# Editing a minibinder against a Corynebacterium ESAT-6-like protein

The target is an ESAT-6-like protein from Corynebacterium.

Target sequence: MEQFATEAEVMRAAADRTDDTNADVNREIDRIQQVAEATRSYWVGNAQRSFDDLMARYDDAQRRLSEALSAIAVNIRDNAKHYETTDATNTDSLRQLAGGLAL

Starting binder: SEEEKAADKEFKQKIKEILEKEIREQAKEGQLTKEDADVLFKLAQQILEEDDYDKEEKLLIKAFEELDARTRVMKRARRLEQENGVIPNN

The two are predicted to dock like this:
């Protein structure tokens, strides 16, 4: 491991960790909904609406966070691709000007 | 009624047991700091001790919201949103 990772490689690793976090969030919200479901028998009468609202808020949080984390990962990967393309173009230009990698 | 109070007490005991089991499992998995687990254990005990049905319901809702919010994975997700400018919370 003697060469430093490129900026694009660092960015893609960050996007991968963001996707991992997204999967972990989905699993955690599902798990907490299961714990809440175990308490369903308490929520009778008017409390049934409160339980439905709680479960709906978990569904909404899951959807919102999943979408946000997905968008973050996409954006990071797009930036990495743009950085990589620009870097390759600059390297080729410098080689032509210098007749080699003098710069 | 005395029947309603007895059923409520039995249910609150069951709720406390359900919450404490999950808190212990989350802590064992490294999802909760000791401080966060202690906060959640206190909430579970407060539910058992509360006699006002409206306050009891609010405590139960709060316990579920806190159980979710305090896990390491949910805190990490919030940090990612803040660091990448999705929507600042102020």
């Amino acid at each position: 491991m003697e060469q430093f990772a490129t900026e694009a490689e660092v960015m893609r690793a960050a996007a991968d960790r963001t996707d991992d976090t997204n999967a972990d969030v989905n699993r955690e919200i599902d798990r907490i909904q299961q714990v809440a479901e175990a308490t369903r028998s308490y929520w009778v009468g008017n409390a049934q609406r409160s339980f439905d609202d709680l479960m709906a808020r978990y569904d909404d949080a899951q959807r919102r966070l999943s979408e946000a984390l997905s968008a973050i990962a996409v954006n990071i990967r797009d930036n990495a691709k743009h950085y990589e393309t620009t870097d390759a173009t600059n390297t080729d230009s410098l080689r032509q000007l210098a007749g080699g990698l003098a710069l | 009624s005395e029947e309603e109070k007895a059923a409520d007490k039995e249910f609150k005991q069951k709720i406390k047991e359900i919450l404490e089991k999950e808190i212990r499992e989350q802590a064992k998995e490294g999802q909760l700091t000791k401080e966060d687990a202690d906060v959640l254990f206190k909430l579970a005990q407060q539910i058992l001790e509360e006699d006002d049905y409206d306050k009891e319901e609010k405590l139960l809702i709060k316990a579920f919201e806190e159980l979710d919010a305090r896990t390491r994975v949910m805190k990490r997700a919030r940090r990612l949103e803040q660091e990448n400018g999705v929507i600042p919370n102020n």

All structures and binding outcomes here are computed predictions, not measurements.

## 1. Glu57→Leu + Ala77→Leu

Binder Glu57, in helix 3, rests against target Ala47 and hydrogen-bonds to Ser50. Binder Ala77, in helix 4, grazes target Thr21, Val25 and Leu69. From what the model says, the pair likely diminishes binding greatly, so the start remains the running best. No reliable pose emerges. A lost hydrogen bond or crowding around the small alanine's site could be responsible.

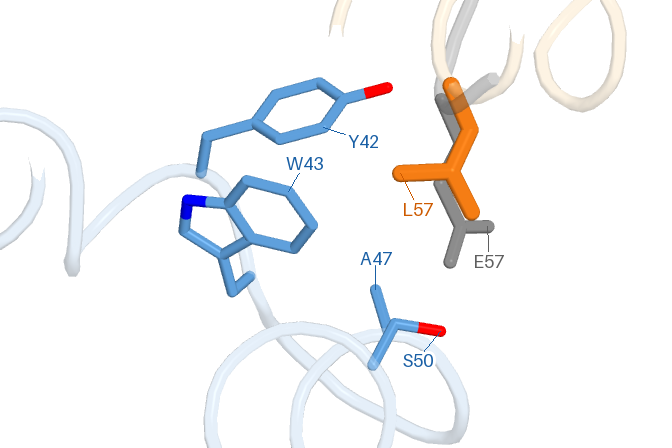
Glu57→Leu overlaid on the earlier pose near target Ala47 and Ser50, with the old side chain gray, the new one orange and target residues blue. Each close-up shows one of several predicted models, with close polar atoms joined by dashes; the description keeps to bonds found in a majority of the models.

## 2. Ile18→Val + Thr71→Arg

Binder Ile18, in helix 1, touches target Thr39, and the binder's loop residue Thr71 lies against target Glu28. This variant is likely to bind far less avidly than the running best. The model cannot place it confidently. Arginine could in principle pair with Glu28, but may be too large here, while valine may weaken helix 1 packing.

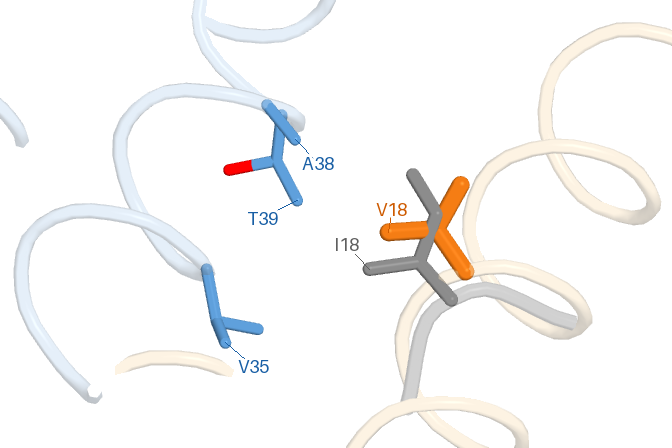
Ile18→Val overlaid on the earlier pose beside target Val35, Ala38 and Thr39.

## 3. Ile18→Ser + Glu57→Leu

Binder Ile18 meets target Thr39, and binder Glu57 meets target Ala47 and Ser50. With both replaced, binding is expected to decrease sharply, and the docking becomes uncertain. Leu57 has now appeared in two poor designs, which makes it suspect, although serine's loss of hydrophobic bulk could matter as much.

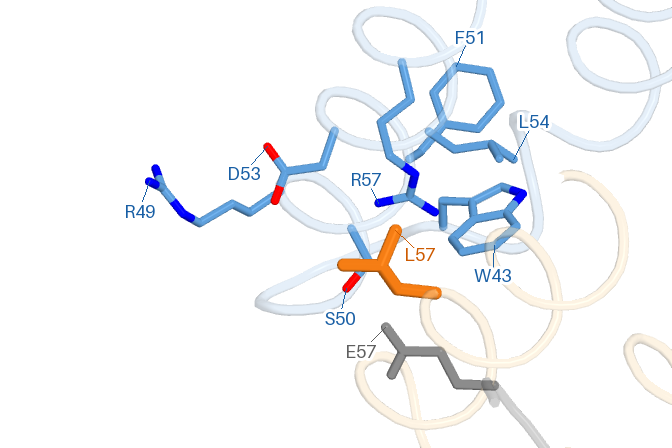
Glu57→Leu overlaid on the earlier pose near target Trp43, Ser50 and Leu54.

## 4. Thr71→Arg + Val73→His

Binder Thr71 and Val73, where the loop enters helix 4, both touch target Glu28, and the valine also covers target Asp24 and Val25. The model says these edits likely diminish binding severely. It finds no trustworthy pose, perhaps because two larger polar side chains cannot settle against the target helix.

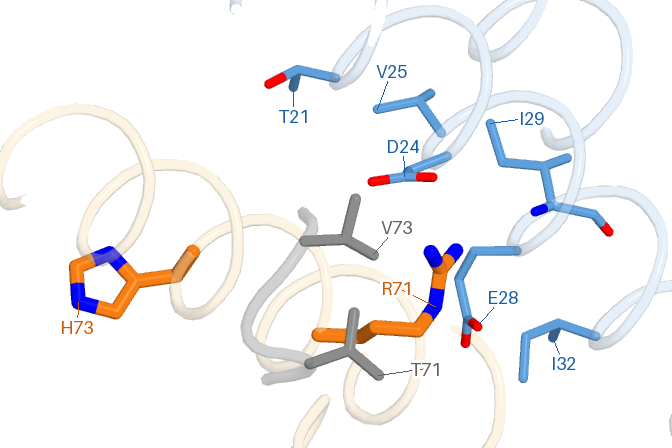
Thr71→Arg + Val73→His overlaid on the earlier pose near target Asp24, Val25 and Glu28.

## 5. Ile15→Leu + Glu22→Asn

In binder helix 1, Ile15 contacts target Thr39, while Glu22 forms a salt bridge with target Arg31 and leans on Val35. The variant is predicted to bind much less avidly than the running best. It docks differently, with Leu15 on target Val25 and Asn22 hydrogen-bonded to target Thr21. The lost salt bridge may have helped hold helix 1 in register.

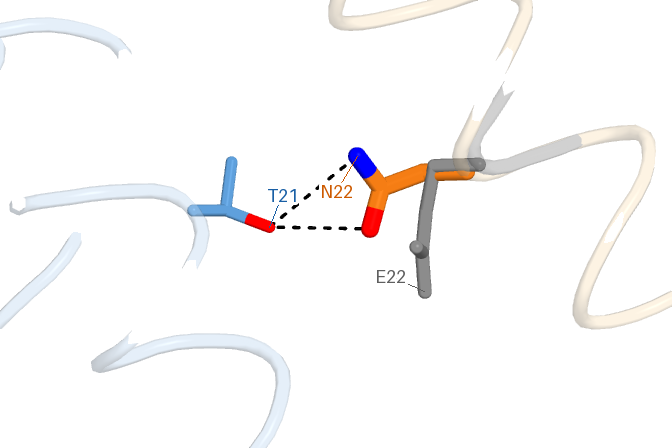
Glu22→Asn near target Thr21, with the old binder overlaid on the new pose.

## 6. Glu56→Asp + Leu60→Gly

In binder helix 3, Glu56 has no consistent target partner, whereas Leu60 sits against Trp43 in the target's loop. After these edits, binding is expected to fall steeply. No dependable complex is modelled. Glycine removes the side chain that met the tryptophan, and both new residues favor helices less, so packing and helix stability may suffer together.

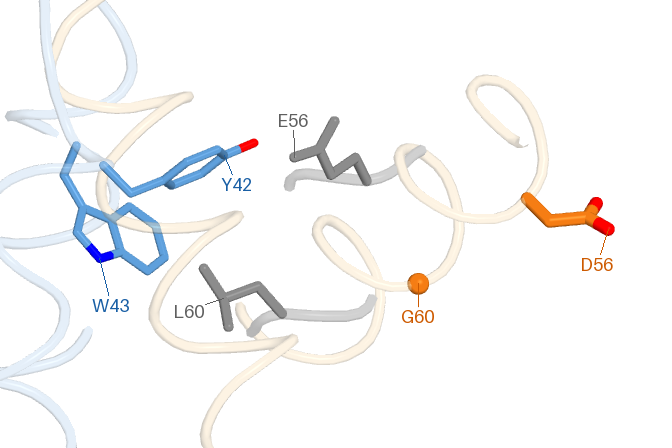
Glu56→Asp + Leu60→Gly overlaid on the earlier pose near target Tyr42 and Trp43.

## 7. Glu22→Met + Phe64→Ile

Binder Glu22 pairs with target Arg31. Binder Phe64, in helix 3, nestles among target Val35, Ala36, Thr39 and Leu54, with a backbone hydrogen bond to Tyr58. According to the model, this pair likely weakens binding greatly. The pose is unresolved. Methionine cannot form a salt bridge, and isoleucine probably cannot fill the ring's space.

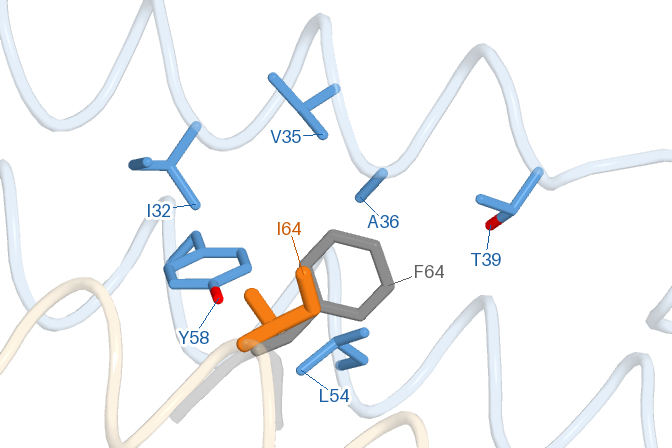
Phe64→Ile overlaid on the earlier pose among target Val35, Ala36, Thr39 and Leu54.

## 8. Glu65→Ile + Asp68→Leu

On binder helix 3, Glu65 makes a salt bridge to target Arg57, and Asp68 touches target Tyr58 while lying near the like-charged Glu28. The variant is expected to bind far less avidly than the running best. Its placement is uncertain. Any relief of repulsion seems outweighed, possibly by leaving Arg57 without its acidic partner.

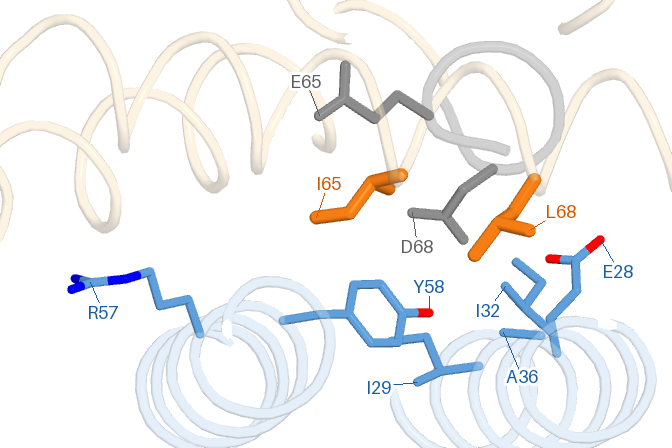
Glu65→Ile + Asp68→Leu with target Glu28, Arg57 and Tyr58.

## 9. Glu22→Trp + Phe64→Asp

These edits replace the binder glutamate facing target Arg31 and the binder ring lodged by target Val35 and Leu54. Binding is expected to drop far below the running best. No convincing pose is found. Burying aspartate in a hydrophobic patch is probably costly, and tryptophan gives up the salt bridge as well.

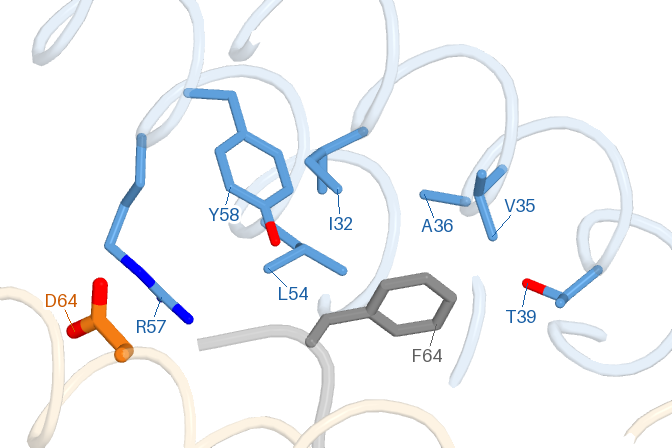
Phe64→Asp overlaid on the earlier pose among target Val35, Leu54 and Tyr58.

## 10. Gln26→Lys + Glu65→Asp

Binder Gln26, in helix 1, hydrogen-bonds to target Glu28, and binder Glu65 pairs with target Arg57. From what the model says, these edits likely enhance binding, and both enter the running best.

Lys26 forms a salt bridge with target Glu28, though it sits near the positive Arg31, and Asp65 keeps the Arg57 bridge with a shorter side chain. Elsewhere, binder Arg76 comes near the like-charged target Arg17. The gain could reflect the new charge pair or a less flexible bridge at position 65; this design cannot separate them.

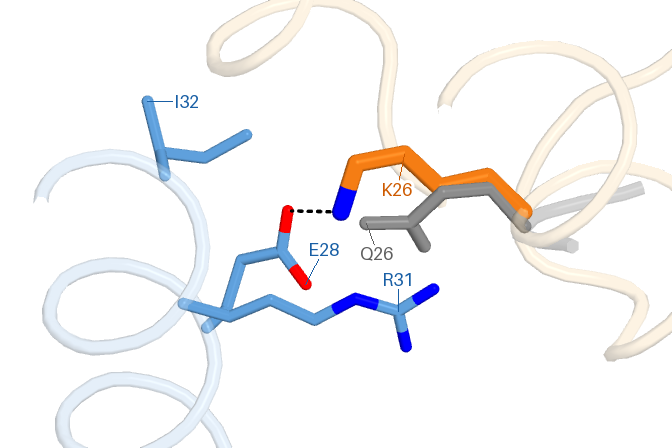
Gln26→Lys with target Glu28, Arg31 and Ile32.

## 11. Arg76→Asn + Asn89→Gln

Binder Arg76, in helix 4, touches and hydrogen-bonds to target Thr21, close to target Arg17. Asn89, in the binder's tail, makes no lasting contact. The variant is predicted to bind less avidly than the running best, and is dropped. Neither new residue steadily engages the target, suggesting that the Thr21 contact is worth more than escaping the nearby positive charge.

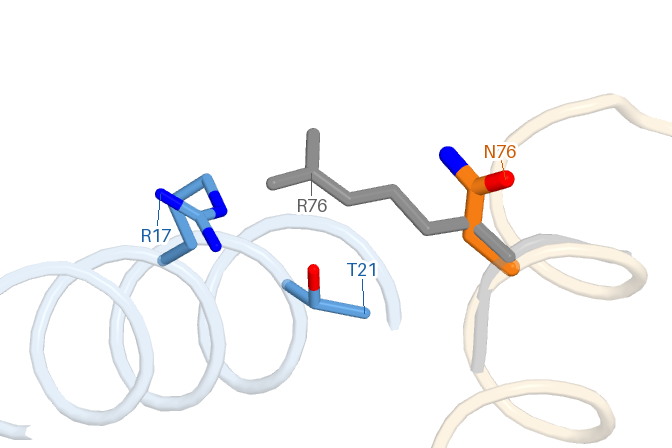
Arg76→Asn with target Arg17 and Thr21.

## 12. Glu22→Ser + Val73→Lys

Binder Glu22 contacts target Arg31 and Val35, while binder Val73 covers target Asp24, Val25 and Glu28. With these edits, binding is expected to decrease greatly. The model settles on no clear pose. Lysine might suit the two acids, but any attraction apparently fails to repay the loss of the Arg31 bridge or valine's compact fit.

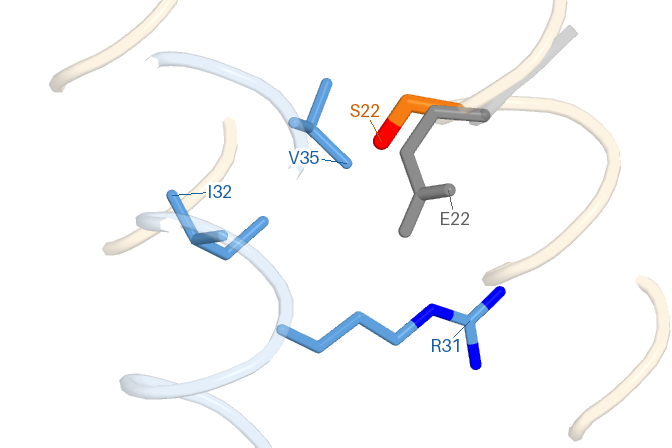
Glu22→Ser overlaid on the earlier pose near target Arg31, Ile32 and Val35.

## 13. Ile18→Leu + Val73→Leu

Binder Ile18 rests on target Thr39, and binder Val73 on target Asp24, Val25 and Glu28. The model suggests essentially no effect on binding, so neither edit is kept. Leu18 shifts to target Val35, and Leu73 retains valine's partners. Among other changes, binder Leu80 gains target Leu101, while binder Lys14 and Asp68 lose target Tyr42 and Ile32, respectively. Both sites seem to tolerate a similar hydrophobic residue.

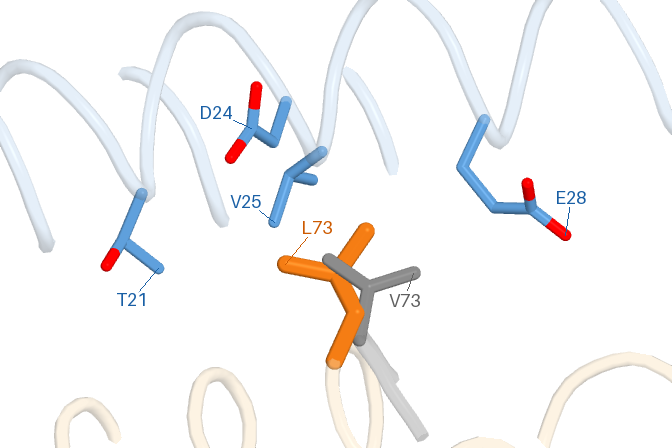
Val73→Leu with target Asp24, Val25 and Glu28.

## 14. Phe11→Arg + Lys26→Gln

Binder Phe11, in helix 1, lies against target Tyr42. Binder Lys26, here returning to glutamine, bridges to target Glu28 near Arg31. The variant is predicted to bind more avidly than the running best and replaces it, carrying Asp65 along.

Arg11 keeps the Tyr42 packing, hydrogen-bonds to that residue's backbone and reaches target Val44. Gln26 hydrogen-bonds to target Glu28 and rests on Arg31. Binder Ile18 adds target Ala38 and Tyr42, binder Tyr53 meets target Val44, and binder Asp68 leaves target Tyr58. Arginine's long stem and polar tip plausibly suit this helix end, but removing lysine's repulsion with Arg31 may also help.

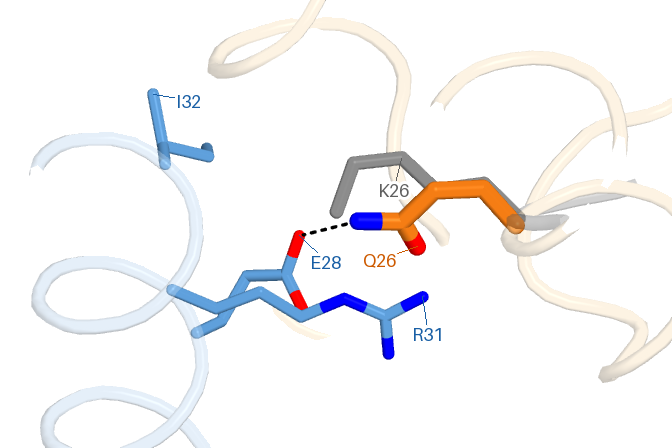
Lys26→Gln with target Glu28, Arg31 and Ile32.

## 15. Lys14→Arg + Asn84→Ile

Binder Lys14, in helix 1, touches target Tyr42, and binder Asn84, in helix 4, touches target Ile72. Binding is expected to stay level with the running best, which is retained. Both replacements keep the same partners, so the extra hydrophobicity at position 84 appears to buy little.

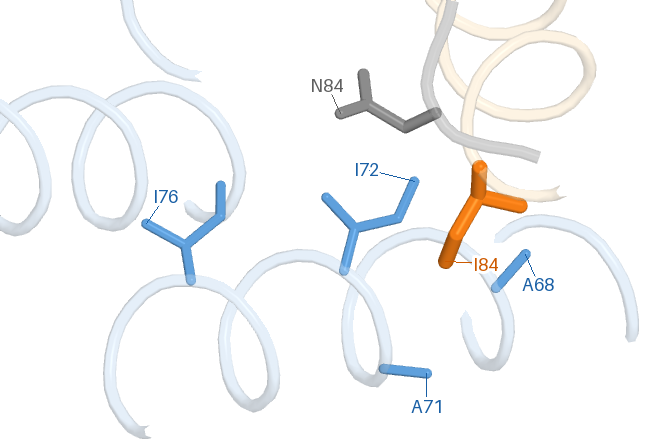
Asn84→Ile with target Ala68, Ile72 and Ile76.

## 16. Glu25→Met + Leu67→Glu

Binder Glu25, in helix 1, only brushes target Arg31, while binder Leu67, in helix 3, sits on target Ile32. By the model's account, these edits likely diminish binding severely. The binder adopts another pose, in which neither new residue holds a contact. Placing a charge against hydrophobic Ile32 is the likelier cause, though it is not tested alone.

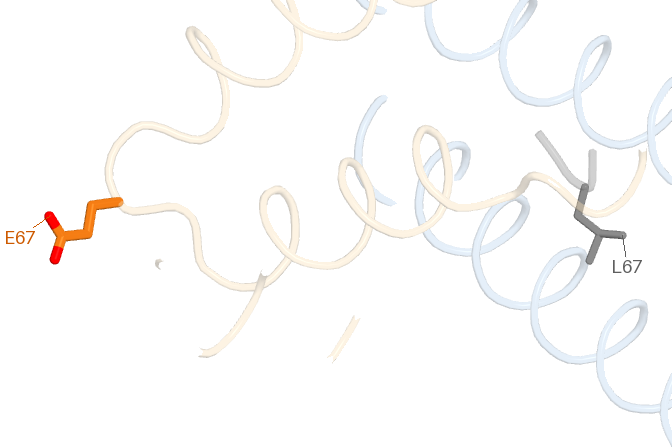
Leu67→Glu with the old binder overlaid on the new pose and no target residue near enough to draw.

## 17. Ala69→Ser + Glu81→Leu

Binder Ala69, in helix 3, has no stable target contact. Binder Glu81, in helix 4, bridges to target Arg64 and touches Leu65. The variant is predicted to bind about as well as the running best, and is not adopted. Ser69 stays unengaged, and Leu81 skims target Leu65, Ala68, Leu69 and Ile72. Either the salt bridge contributes little or light hydrophobic contact offsets its loss.

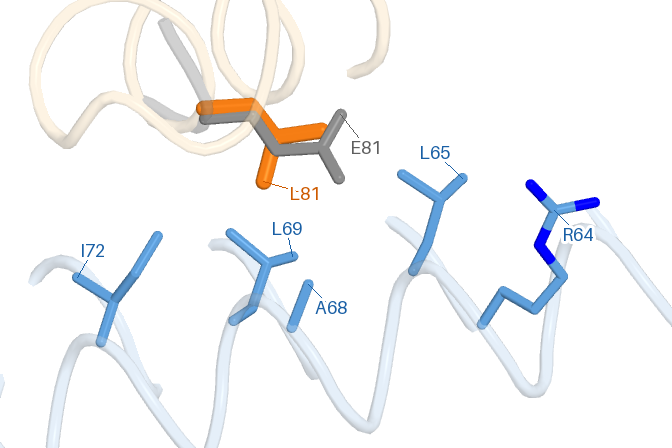
Glu81→Leu with target Arg64, Leu65, Ala68, Leu69 and Ile72.

## 18. Gln26→Glu + Asn84→Tyr

Binder Gln26 contacts target Glu28 and Arg31, and binder Asn84 meets target Ile72. Binding is expected to remain about level, so the running best stands. Glu26 gains a salt bridge to Arg31 but lies near the negative Glu28. Tyr84 keeps Ile72 and reaches target Leu97 and Gly100, hydrogen-bonding to their backbones. The charge effects may cancel; the contacts do not explain why tyrosine's added reach yields no net gain.

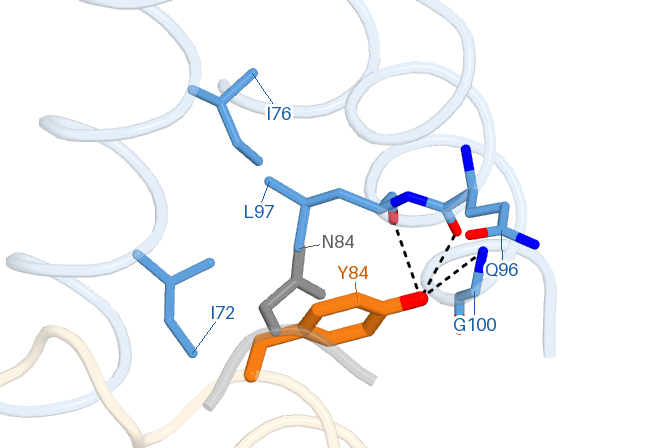
Asn84→Tyr with target Ile72, Leu97 and Gly100.

## 19. Leu60→Gln + Phe64→Met

Binder Leu60 and Phe64 both press against target Trp43, and the ring also meets target Val35, Ala36, Leu54 and Tyr58. The model says this pair likely reduces binding greatly, and neither edit is kept. No reliable pose remains. Polar glutamine and flexible methionine probably make a poor substitute for this firm hydrophobic surface.

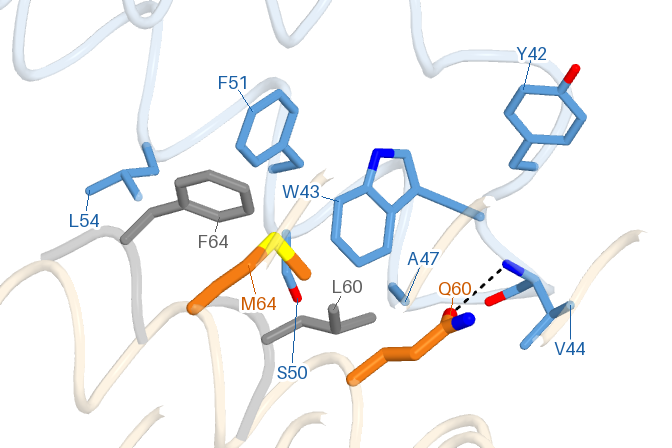
Leu60→Gln + Phe64→Met with target Trp43, Phe51 and Leu54.

## What the predictions favor

The overall best is design 14, which differs from the start by Phe11→Arg + Glu65→Asp. It has a confidently modelled interface and is predicted to bind far better than the start.

Final sequence: SEEEKAADKERKQKIKEILEKEIREQAKEGQLTKEDADVLFKLAQQILEEDDYDKEEKLLIKAFDELDARTRVMKRARRLEQENGVIPNN

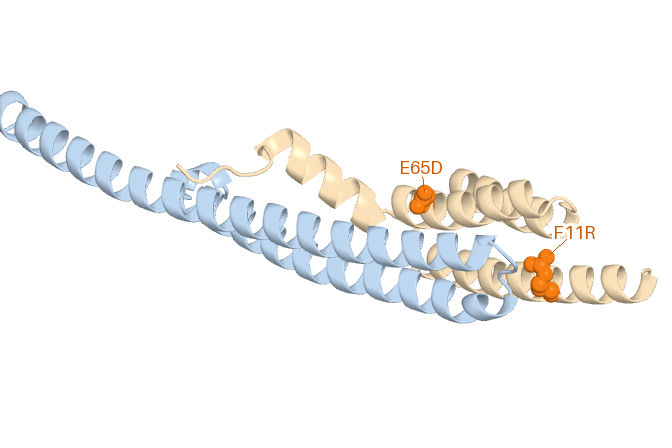
The final complex, with the target pale blue, the binder pale orange and side chains that differ from the start as orange spheres.

The predictions favor a hydrophobic center on binder helix 3: Leu60 against target Trp43, aromatic Phe64 among target Val35, Ala36 and Leu54, and Leu67 on target Ile32. Aliphatic side chains at binder positions 18 and 73 flank it.

Around that center, they favor acids at binder positions 22 and 65, facing target Arg31 and Arg57, and arginines at 11 and 76, reaching target Tyr42 and Thr21. Neutral binder Gln26 suits a spot between opposite target charges. Binder positions 14, 81 and 84 look more permissive.

The models argue against shrinking the hydrophobic center or making it polar, removing the acids at binder positions 22 and 65, replacing binder Glu57 with leucine, or putting large polar residues at 71 and 73. Because every design pairs two edits, these single-position preferences remain inferences.